# Side-chain swaps in a minibinder against a bacterial HPF/RaiA protein

The starting design was a 70-residue minibinder that set its first and third helices against a bacterial ribosome-associated protein of the HPF/RaiA family.

Target sequence: MKYRTETGLSDKSLNDATVKALFRMLENLEDEDHVYKMNIDNKTAENGLFTVELTAEYDQGMPYFDRLGHLRKHLTDAMKRQRKAKKELRSMPANVVAHMYEDHDSDAA

Starting binder sequence: MSSFMSERSINEAVNLLRGILSNNGIYVTEEDARRRIKEAQKKNPKPKSGKSLLTIVAIAFIDIIEELEQ

All structures and binding effects described here were computed, not measured.

On binder helix 1, Leu16 and Ile20 rested on a target strand around Met38, while Glu12, Asn23 and Asn24 made hydrogen bonds. On binder helix 3, Leu54, Ala58, Phe61, Ile62 and Ile65 lay along the target helix running from Asn15 to Leu26. The binder's Lys51 reached the end of that helix and the loop beyond.

## Trial 1: I20L/N23Q

I20L/N23Q, both in helix 1, ranked better than the start. Ile20 had packed only on target Met38, whereas Leu20 also reached Leu22 and Ile40. Gln23 kept asparagine's hydrogen bond to the target's Ile40 backbone and added one to the Met38 backbone. Elsewhere, binder Ser49 gained a bond to the target's Asp31 backbone, and binder Asn24 lost its bond to target Asn15.

Leucine's different branching and glutamine's longer reach could each have helped. Both were carried forward in the current lead.

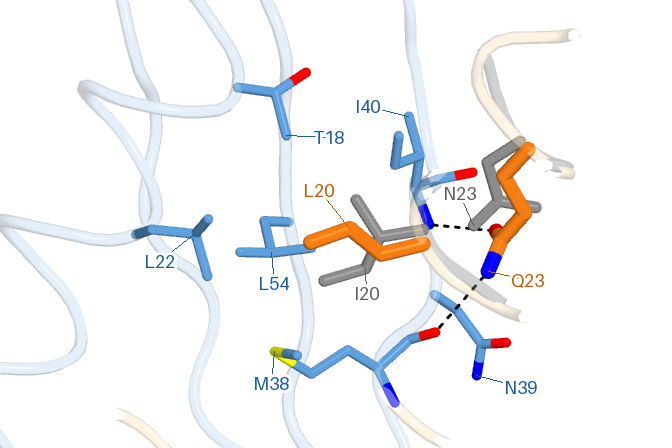
I20L and N23Q near target Leu22, Met38 and Ile40, with old side chains gray, new ones orange and target residues blue. Each close-up shows one of several predicted models, with close polar atoms joined by dashes; the text counts only contacts that most of the models share.

## Trial 2: L54F/F61L

The helix 3 pair L54F/F61L was strongly disfavored by the calculation. Binder Leu54 had packed against target Met25, Leu26 and Met38, and Phe61 had covered Thr18, Val19 and Leu22. The variant had no reliable docked arrangement. Crowding at 54 or lost aromatic surface at 61 might have been responsible, and neither swap was kept.

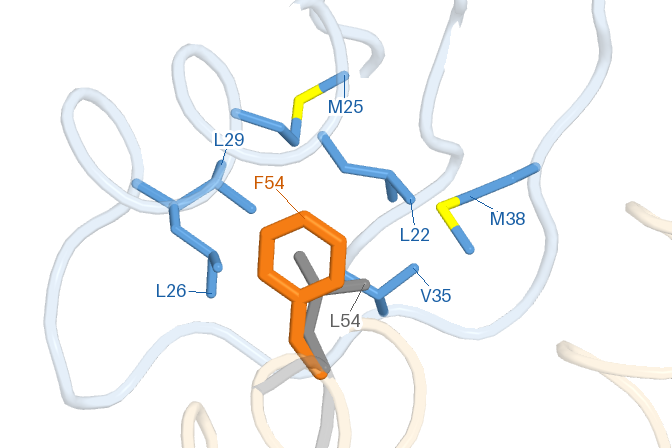
L54F, overlaid on the earlier pose, near target Met25, Leu26 and Met38.

## Trial 3: V57Y

V57Y ranked worse than the current lead. Val57, in helix 3, had only grazed target Met38, and tyrosine packed against it properly. However, binder Leu16 and Leu54 both lost Met38, and Leu54 also lost target Met25. The ring seems to have displaced useful packing, a cost that new hydrogen bonds elsewhere did not offset. Valine stayed.

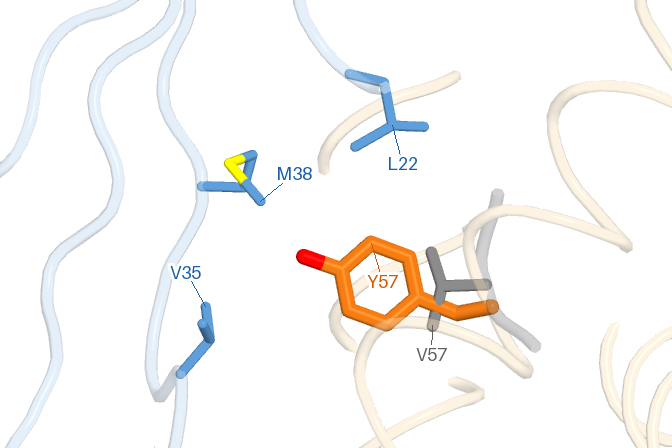
V57Y beside target Leu22, Val35 and Met38.

## Trial 4: L20R/V57A

With L20R/V57A, the design was expected to be a much weaker binder. Leu20 had sat among target Leu22, Met38 and Ile40, with Val57 at the edge of Met38, and no dependable pose emerged for the variant. Burying arginine's charge among nonpolar side chains is the likelier problem, although shrinking Val57 may have contributed. The pair was dropped.

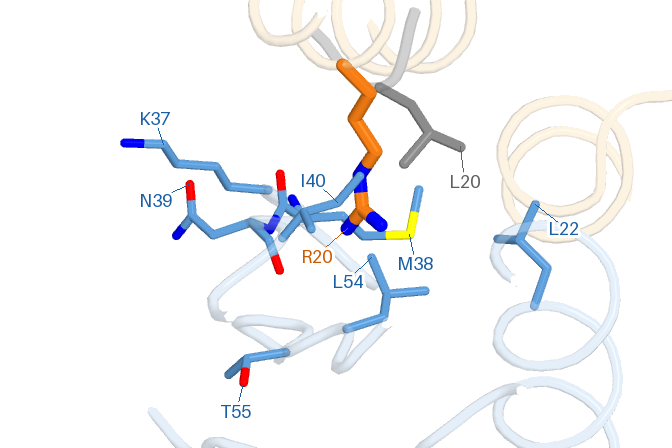
L20R, placed on the earlier pose, near target Leu22, Met38 and Ile40.

## Trial 5: Q23I/T55Q

Q23I/T55Q was predicted to diminish binding sharply. Ile23 packed on target Ile40 and Lys43 but could not reproduce glutamine's side-chain bonds to the Met38 and Ile40 backbone. In helix 3, Gln55 packed on target Leu26, which threonine had only brushed. The binder shifted, and its Glu12 lost the bond to target His34.

An exposed strand edge probably favors a polar partner at 23, though that swap was not isolated. Neither was retained.

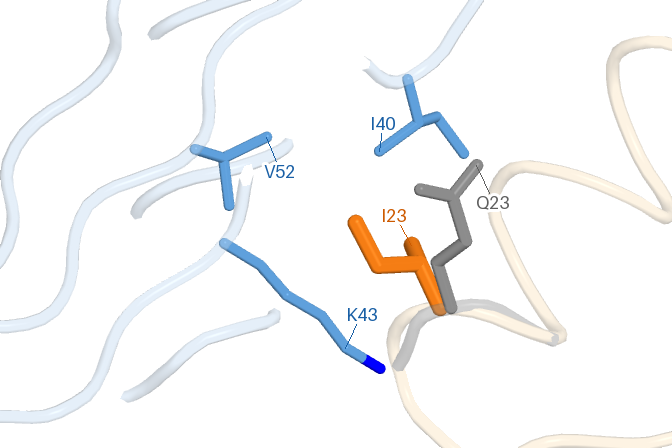
Q23I near target Ile40 and Lys43, with the old binder overlaid on the new pose.

## Trial 6: L54F/A58I

L54F/A58I was predicted to be roughly neutral. In a shifted pose, Phe54 kept leucine's partners and added target Leu22, Leu29 and Val35. Ile58 extended alanine's contact with target Leu22 to Phe23 and Leu26. The broader packing brought no clear gain, so the current lead stood.

Phenylalanine could evidently fit at 54. That casts suspicion on F61L in trial 2, unless Ile58 compensated here.

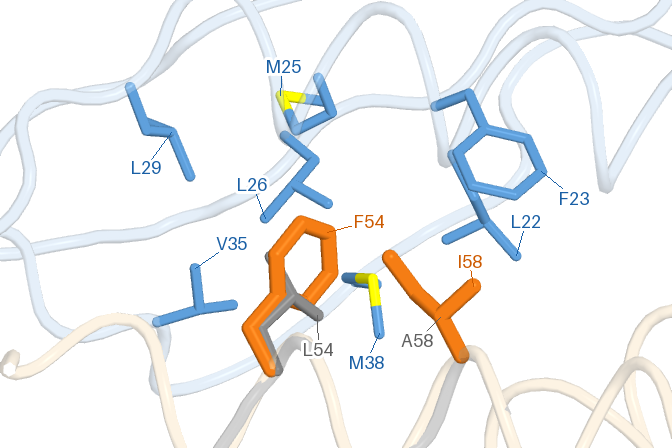
L54F and A58I near target Leu22, Phe23, Leu26 and Met38, with the old binder overlaid on the new pose.

## Trial 7: N24D/E69Q

N24D/E69Q ranked far worse. Asn24 in helix 1 had hydrogen-bonded to target Thr18, and Glu69 in helix 3 to target Asn15. The variant could not be placed with confidence. Both swaps roughly preserve shape but change charge and hydrogen-bonding ability, so either might have upset this polar patch. Both were discarded.

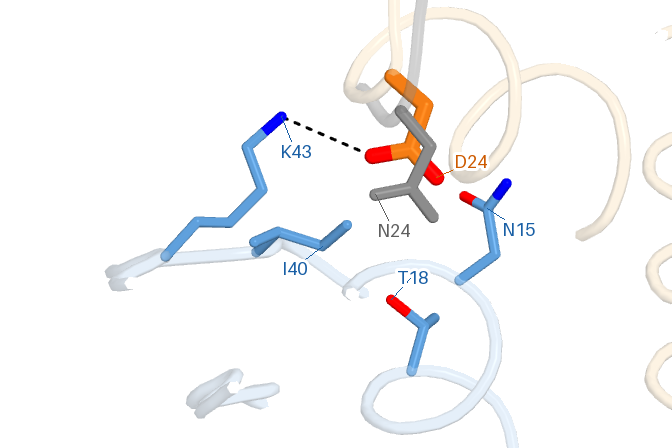
N24D near target Asn15, Thr18, Ile40 and Lys43.

## Trial 8: E69L

On its own, E69L was predicted to be strongly deleterious. Glutamate's hydrogen bond to target Asn15 disappeared, leucine found no stable contact, and the pose moved. The polar group may have helped position the end of helix 3, a job a hydrocarbon side chain cannot do in the same way. Glu69 remained.

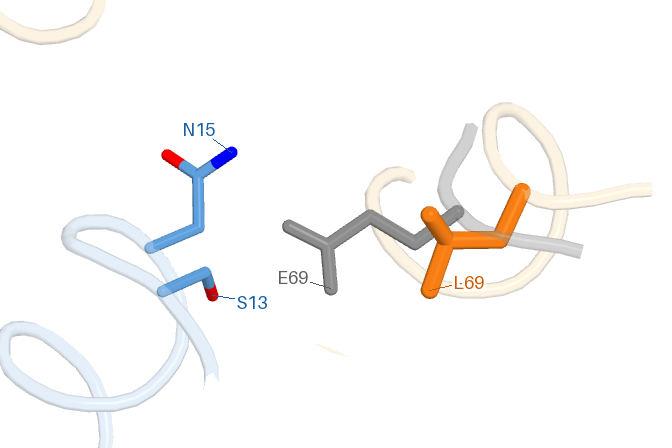
E69L near target Ser13 and Asn15.

## Trial 9: M1S/G50P

The calculation favored M1S/G50P. Binder residue 1 had no lasting target contact before or after. Gly50, at the start of helix 3, had skimmed target Asp31, Asp33 and His34, while Pro50 packed on Glu32 and His34. Neighboring binder Lys51 gained a backbone-to-backbone bond with target Asp31.

Proline suits the first turn of a helix and may have steadied it against the target loop, though its effect was not separated from M1S. Both joined the current lead.

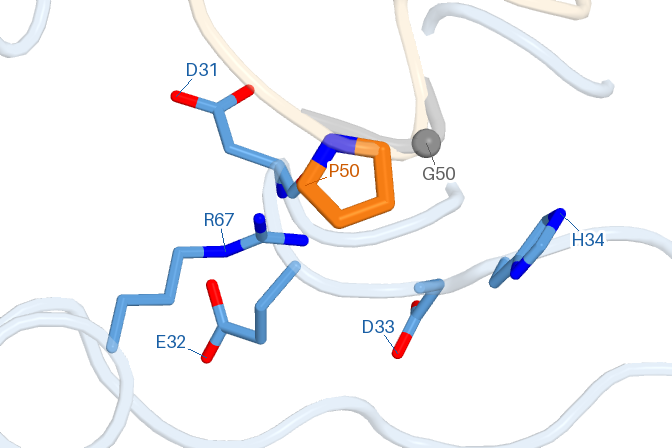
G50P beside target Asp31, Glu32, Asp33 and His34.

## Trial 10: L16F/K46R

L16F/K46R ranked far below the current lead. Leu16 had packed on target Lys37 and Met38, but Phe16 left Met38 and lay against Val35, Tyr36 and Lys37. Binder loop residue 46 made no steady contact in either form. As the pose shifted, binder Glu12 lost its bond to target His34, and Gln23 lost its bond to the Met38 backbone. The ring may have pushed helix 1 out of alignment with the strand. The pair was set aside.

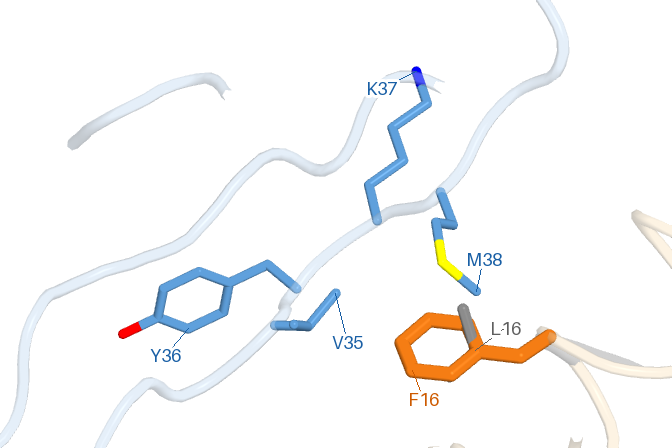
L16F along target Val35, Tyr36, Lys37 and Met38, with the old binder overlaid on the new pose.

## Trial 11: A58T

A58T was predicted to boost binding. In the current lead, Ala58 had made only glancing contact with target Leu22 and Leu26. With a shift in pose, threonine packed on both and on Phe23.

A small branched side chain apparently filled space that alanine left open. Isoleucine had reached the same residues in trial 6 without a gain, but it was bulkier and came with L54F. Thr58 was carried forward.

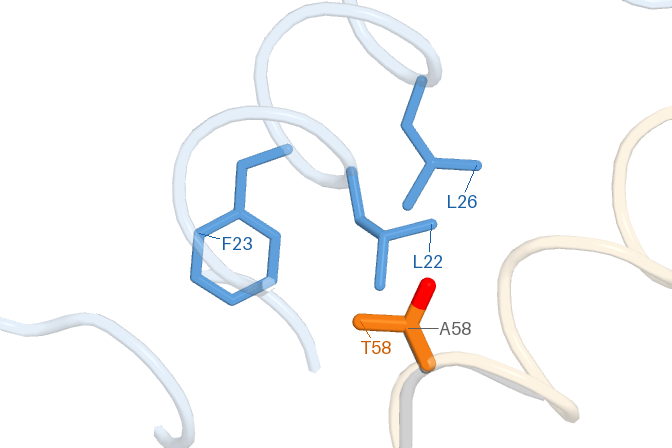
A58T against target Leu22, Phe23 and Leu26, with the old binder overlaid on the new pose.

## Trial 12: P45Q/L53F

P45Q/L53F was heavily disfavored by the calculation. Binder loop residue Pro45 had been lightly touching target Arg81, and glutamine lost that contact. In helix 3, Leu53 had skimmed target His34 and Val35, and Phe53 skimmed only Val35. The pose moved, separating binder Ser49 from target Asp31 and binder Pro50 from His34. A looser loop or a bulkier helix could have disturbed this corner, and neither swap was kept.

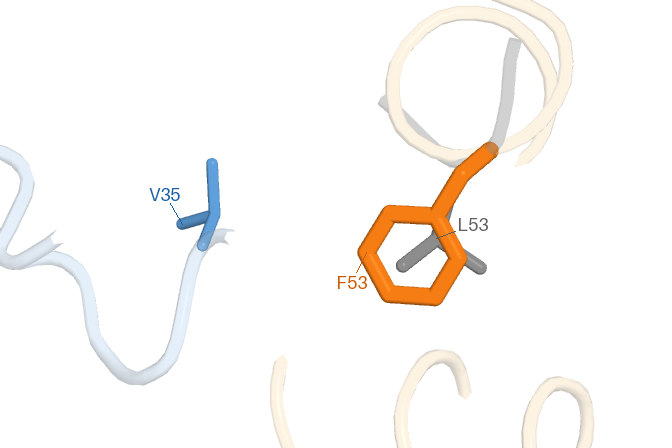
L53F near target Val35, with the old binder overlaid on the new pose.

## Trial 13: L20F/S49V

A much weaker binder was expected from L20F/S49V. Phe20 kept leucine's contacts with target Leu22 and Met38 and added the target's Thr18, Ile40 and Leu54. Val49 still packed on target Asp31 but lacked serine's bond to its backbone. In the shifted pose, binder Leu16 lost target Met38 and Pro50 lost His34. The ring may have crowded the interface, or valine may have suited the binder loop poorly. The current lead was unchanged.

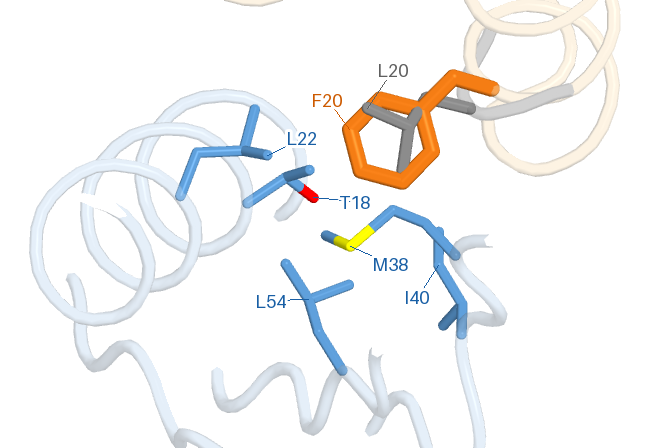
L20F among target Thr18, Leu22, Met38, Ile40 and Leu54.

## Trial 14: K46G

K46G ranked about level with the current lead. Binder Lys46 now lay near target Arg81, a potentially repulsive pairing of positive charges. Glycine removed it, made no contact of its own, and shifted the pose. Either the repulsion was minor or extra loop flexibility canceled the relief. Lysine stayed.

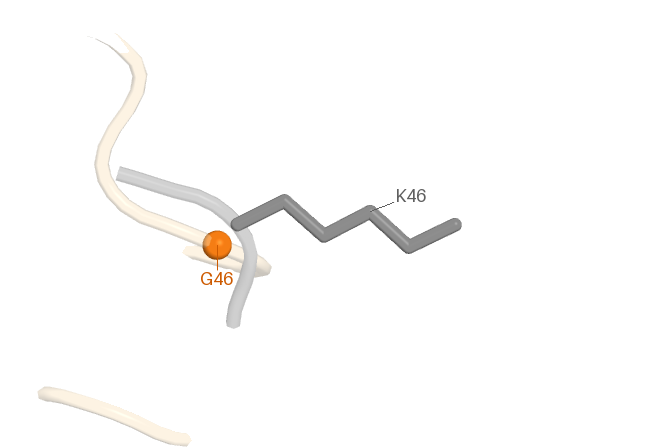
K46G, with the old binder overlaid on the new pose and no target residue close enough to draw.

## Trial 15: N24D

N24D alone was predicted to be highly deleterious. Asn24 had hydrogen-bonded to target Thr18, and the aspartate variant had no trustworthy pose. Aspartate replaces a neutral amide that can donate hydrogen bonds with a charged group that only accepts them, which this site apparently could not accommodate. This swap could by itself explain trial 7, leaving the effect of E69Q unknown. Asn24 was retained.

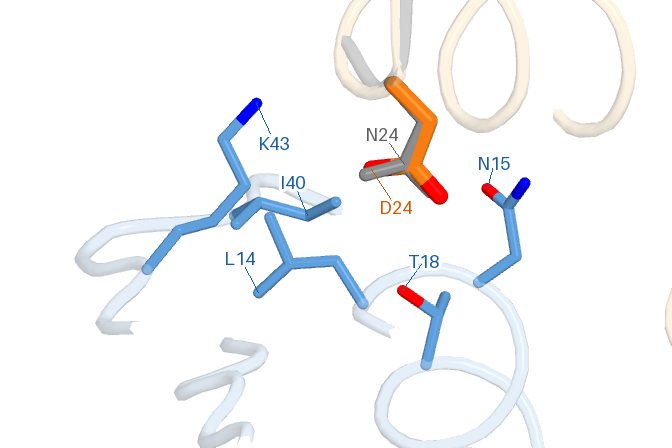
N24D, placed on the earlier pose, near target Asn15, Thr18 and Ile40.

## Trial 16: T29S/E66K

The predicted effect of T29S/E66K was essentially neutral. Neither binder position, 29 in a loop or 66 in helix 3, held a steady target contact before or after, although the pose shifted. That probably explains why even a charge reversal was tolerated. The swaps were not adopted.

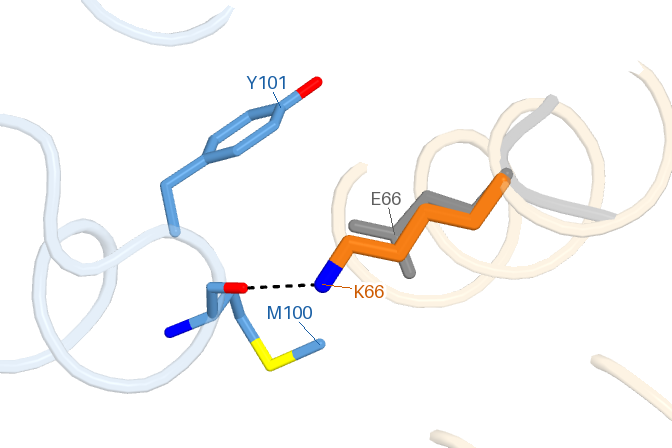
E66K with target Met100 and Tyr101, the old binder overlaid on the new pose.

## Trial 17: L16K/L54V

L16K/L54V ranked much worse. Binder Leu16 had packed on target Lys37 and Met38, and binder Leu54 on Met25, Leu26 and Met38. The variant did not dock convincingly. Lysine would bring a positive charge next to target Lys37, and the shorter valine might leave a gap, so either could have been costly. Both leucines stayed.

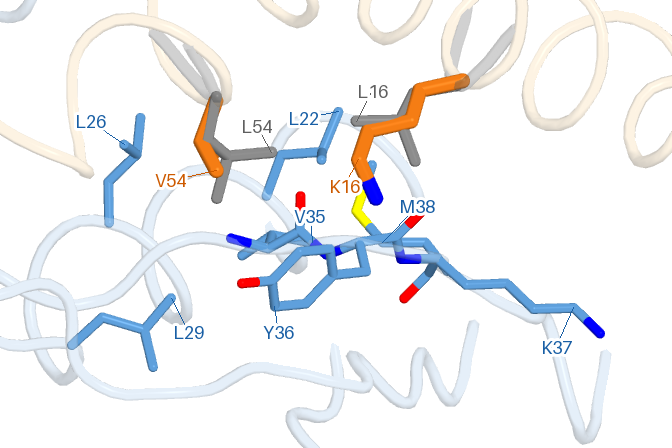
L16K and L54V, overlaid on the earlier pose, near target Leu26, Lys37 and Met38.

## Trial 18: S49G

S49G left the ranking about the same. Binder Ser49 had packed on target Asp31 and bonded to its backbone, whereas glycine made only faint contact. The pose adjusted, and binder Pro50 gained packing on target Asp33. The serine bond therefore looked dispensable, suggesting that its loss alone did not explain trial 13. Serine was kept.

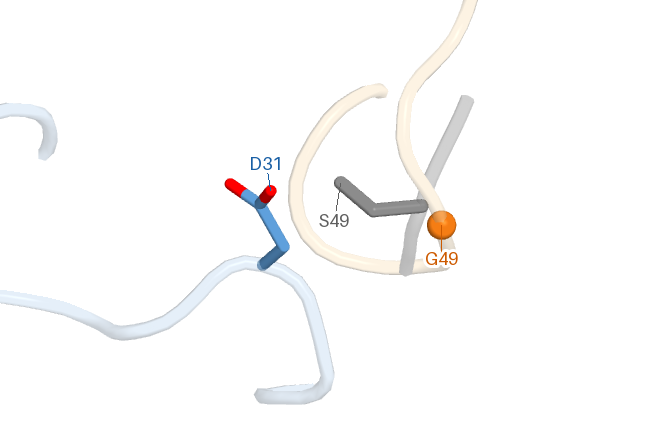
S49G beside target Asp31.

## The resulting design

The overall best design, reached in trial 11, carried M1S/I20L/N23Q/G50P/A58T. It ranked far better than the start, and its interface was predicted with confidence.

Final binder sequence: SSSFMSERSINEAVNLLRGLLSQNGIYVTEEDARRRIKEAQKKNPKPKSPKSLLTIVTIAFIDIIEELEQ

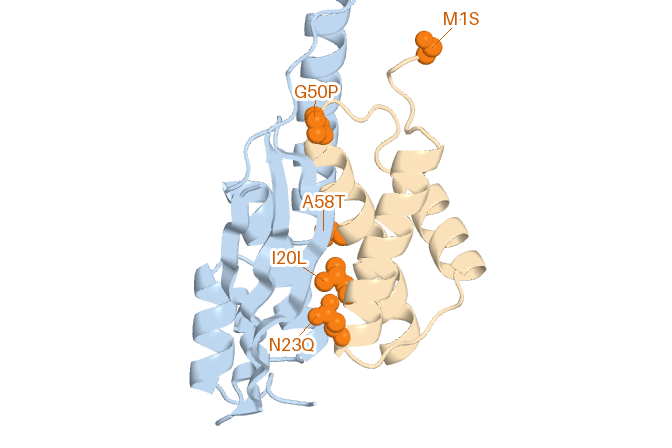
The whole final complex, with the target pale blue, the binder pale orange and side chains that differ from the start as orange spheres.

## What this target wants from a binder

The predictions favor close-fitting, largely nonpolar cover for target Leu22, Phe23, Leu26 and Met38. On the binder, that means leucines at 16, 20 and 54, a small branched threonine at 58, and Phe61, Ile62 and Ile65 along the target helix. Position 57 did better as valine than as tyrosine.

Around that patch, they favor glutamine at binder position 23 for the strand backbone and neutral asparagine at 24 for target Thr18. Glu69 was preferred to leucine, although its bond to target Asn15 was not among the final contacts. Proline at 50 suited the target loop, where binder Lys51 made backbone bonds and a salt bridge with Asp31. Lys51 and Glu12, the partner of target His34, were never varied.

The clearest things to avoid are aspartate at 24, leucine at 69 and tyrosine at 57. Charged or aromatic residues at 16 and 20 also look risky, though all were tried in pairs. Extra contacts did not reliably improve the ranking, especially when a larger side chain cost its neighbors their hold on target Met38.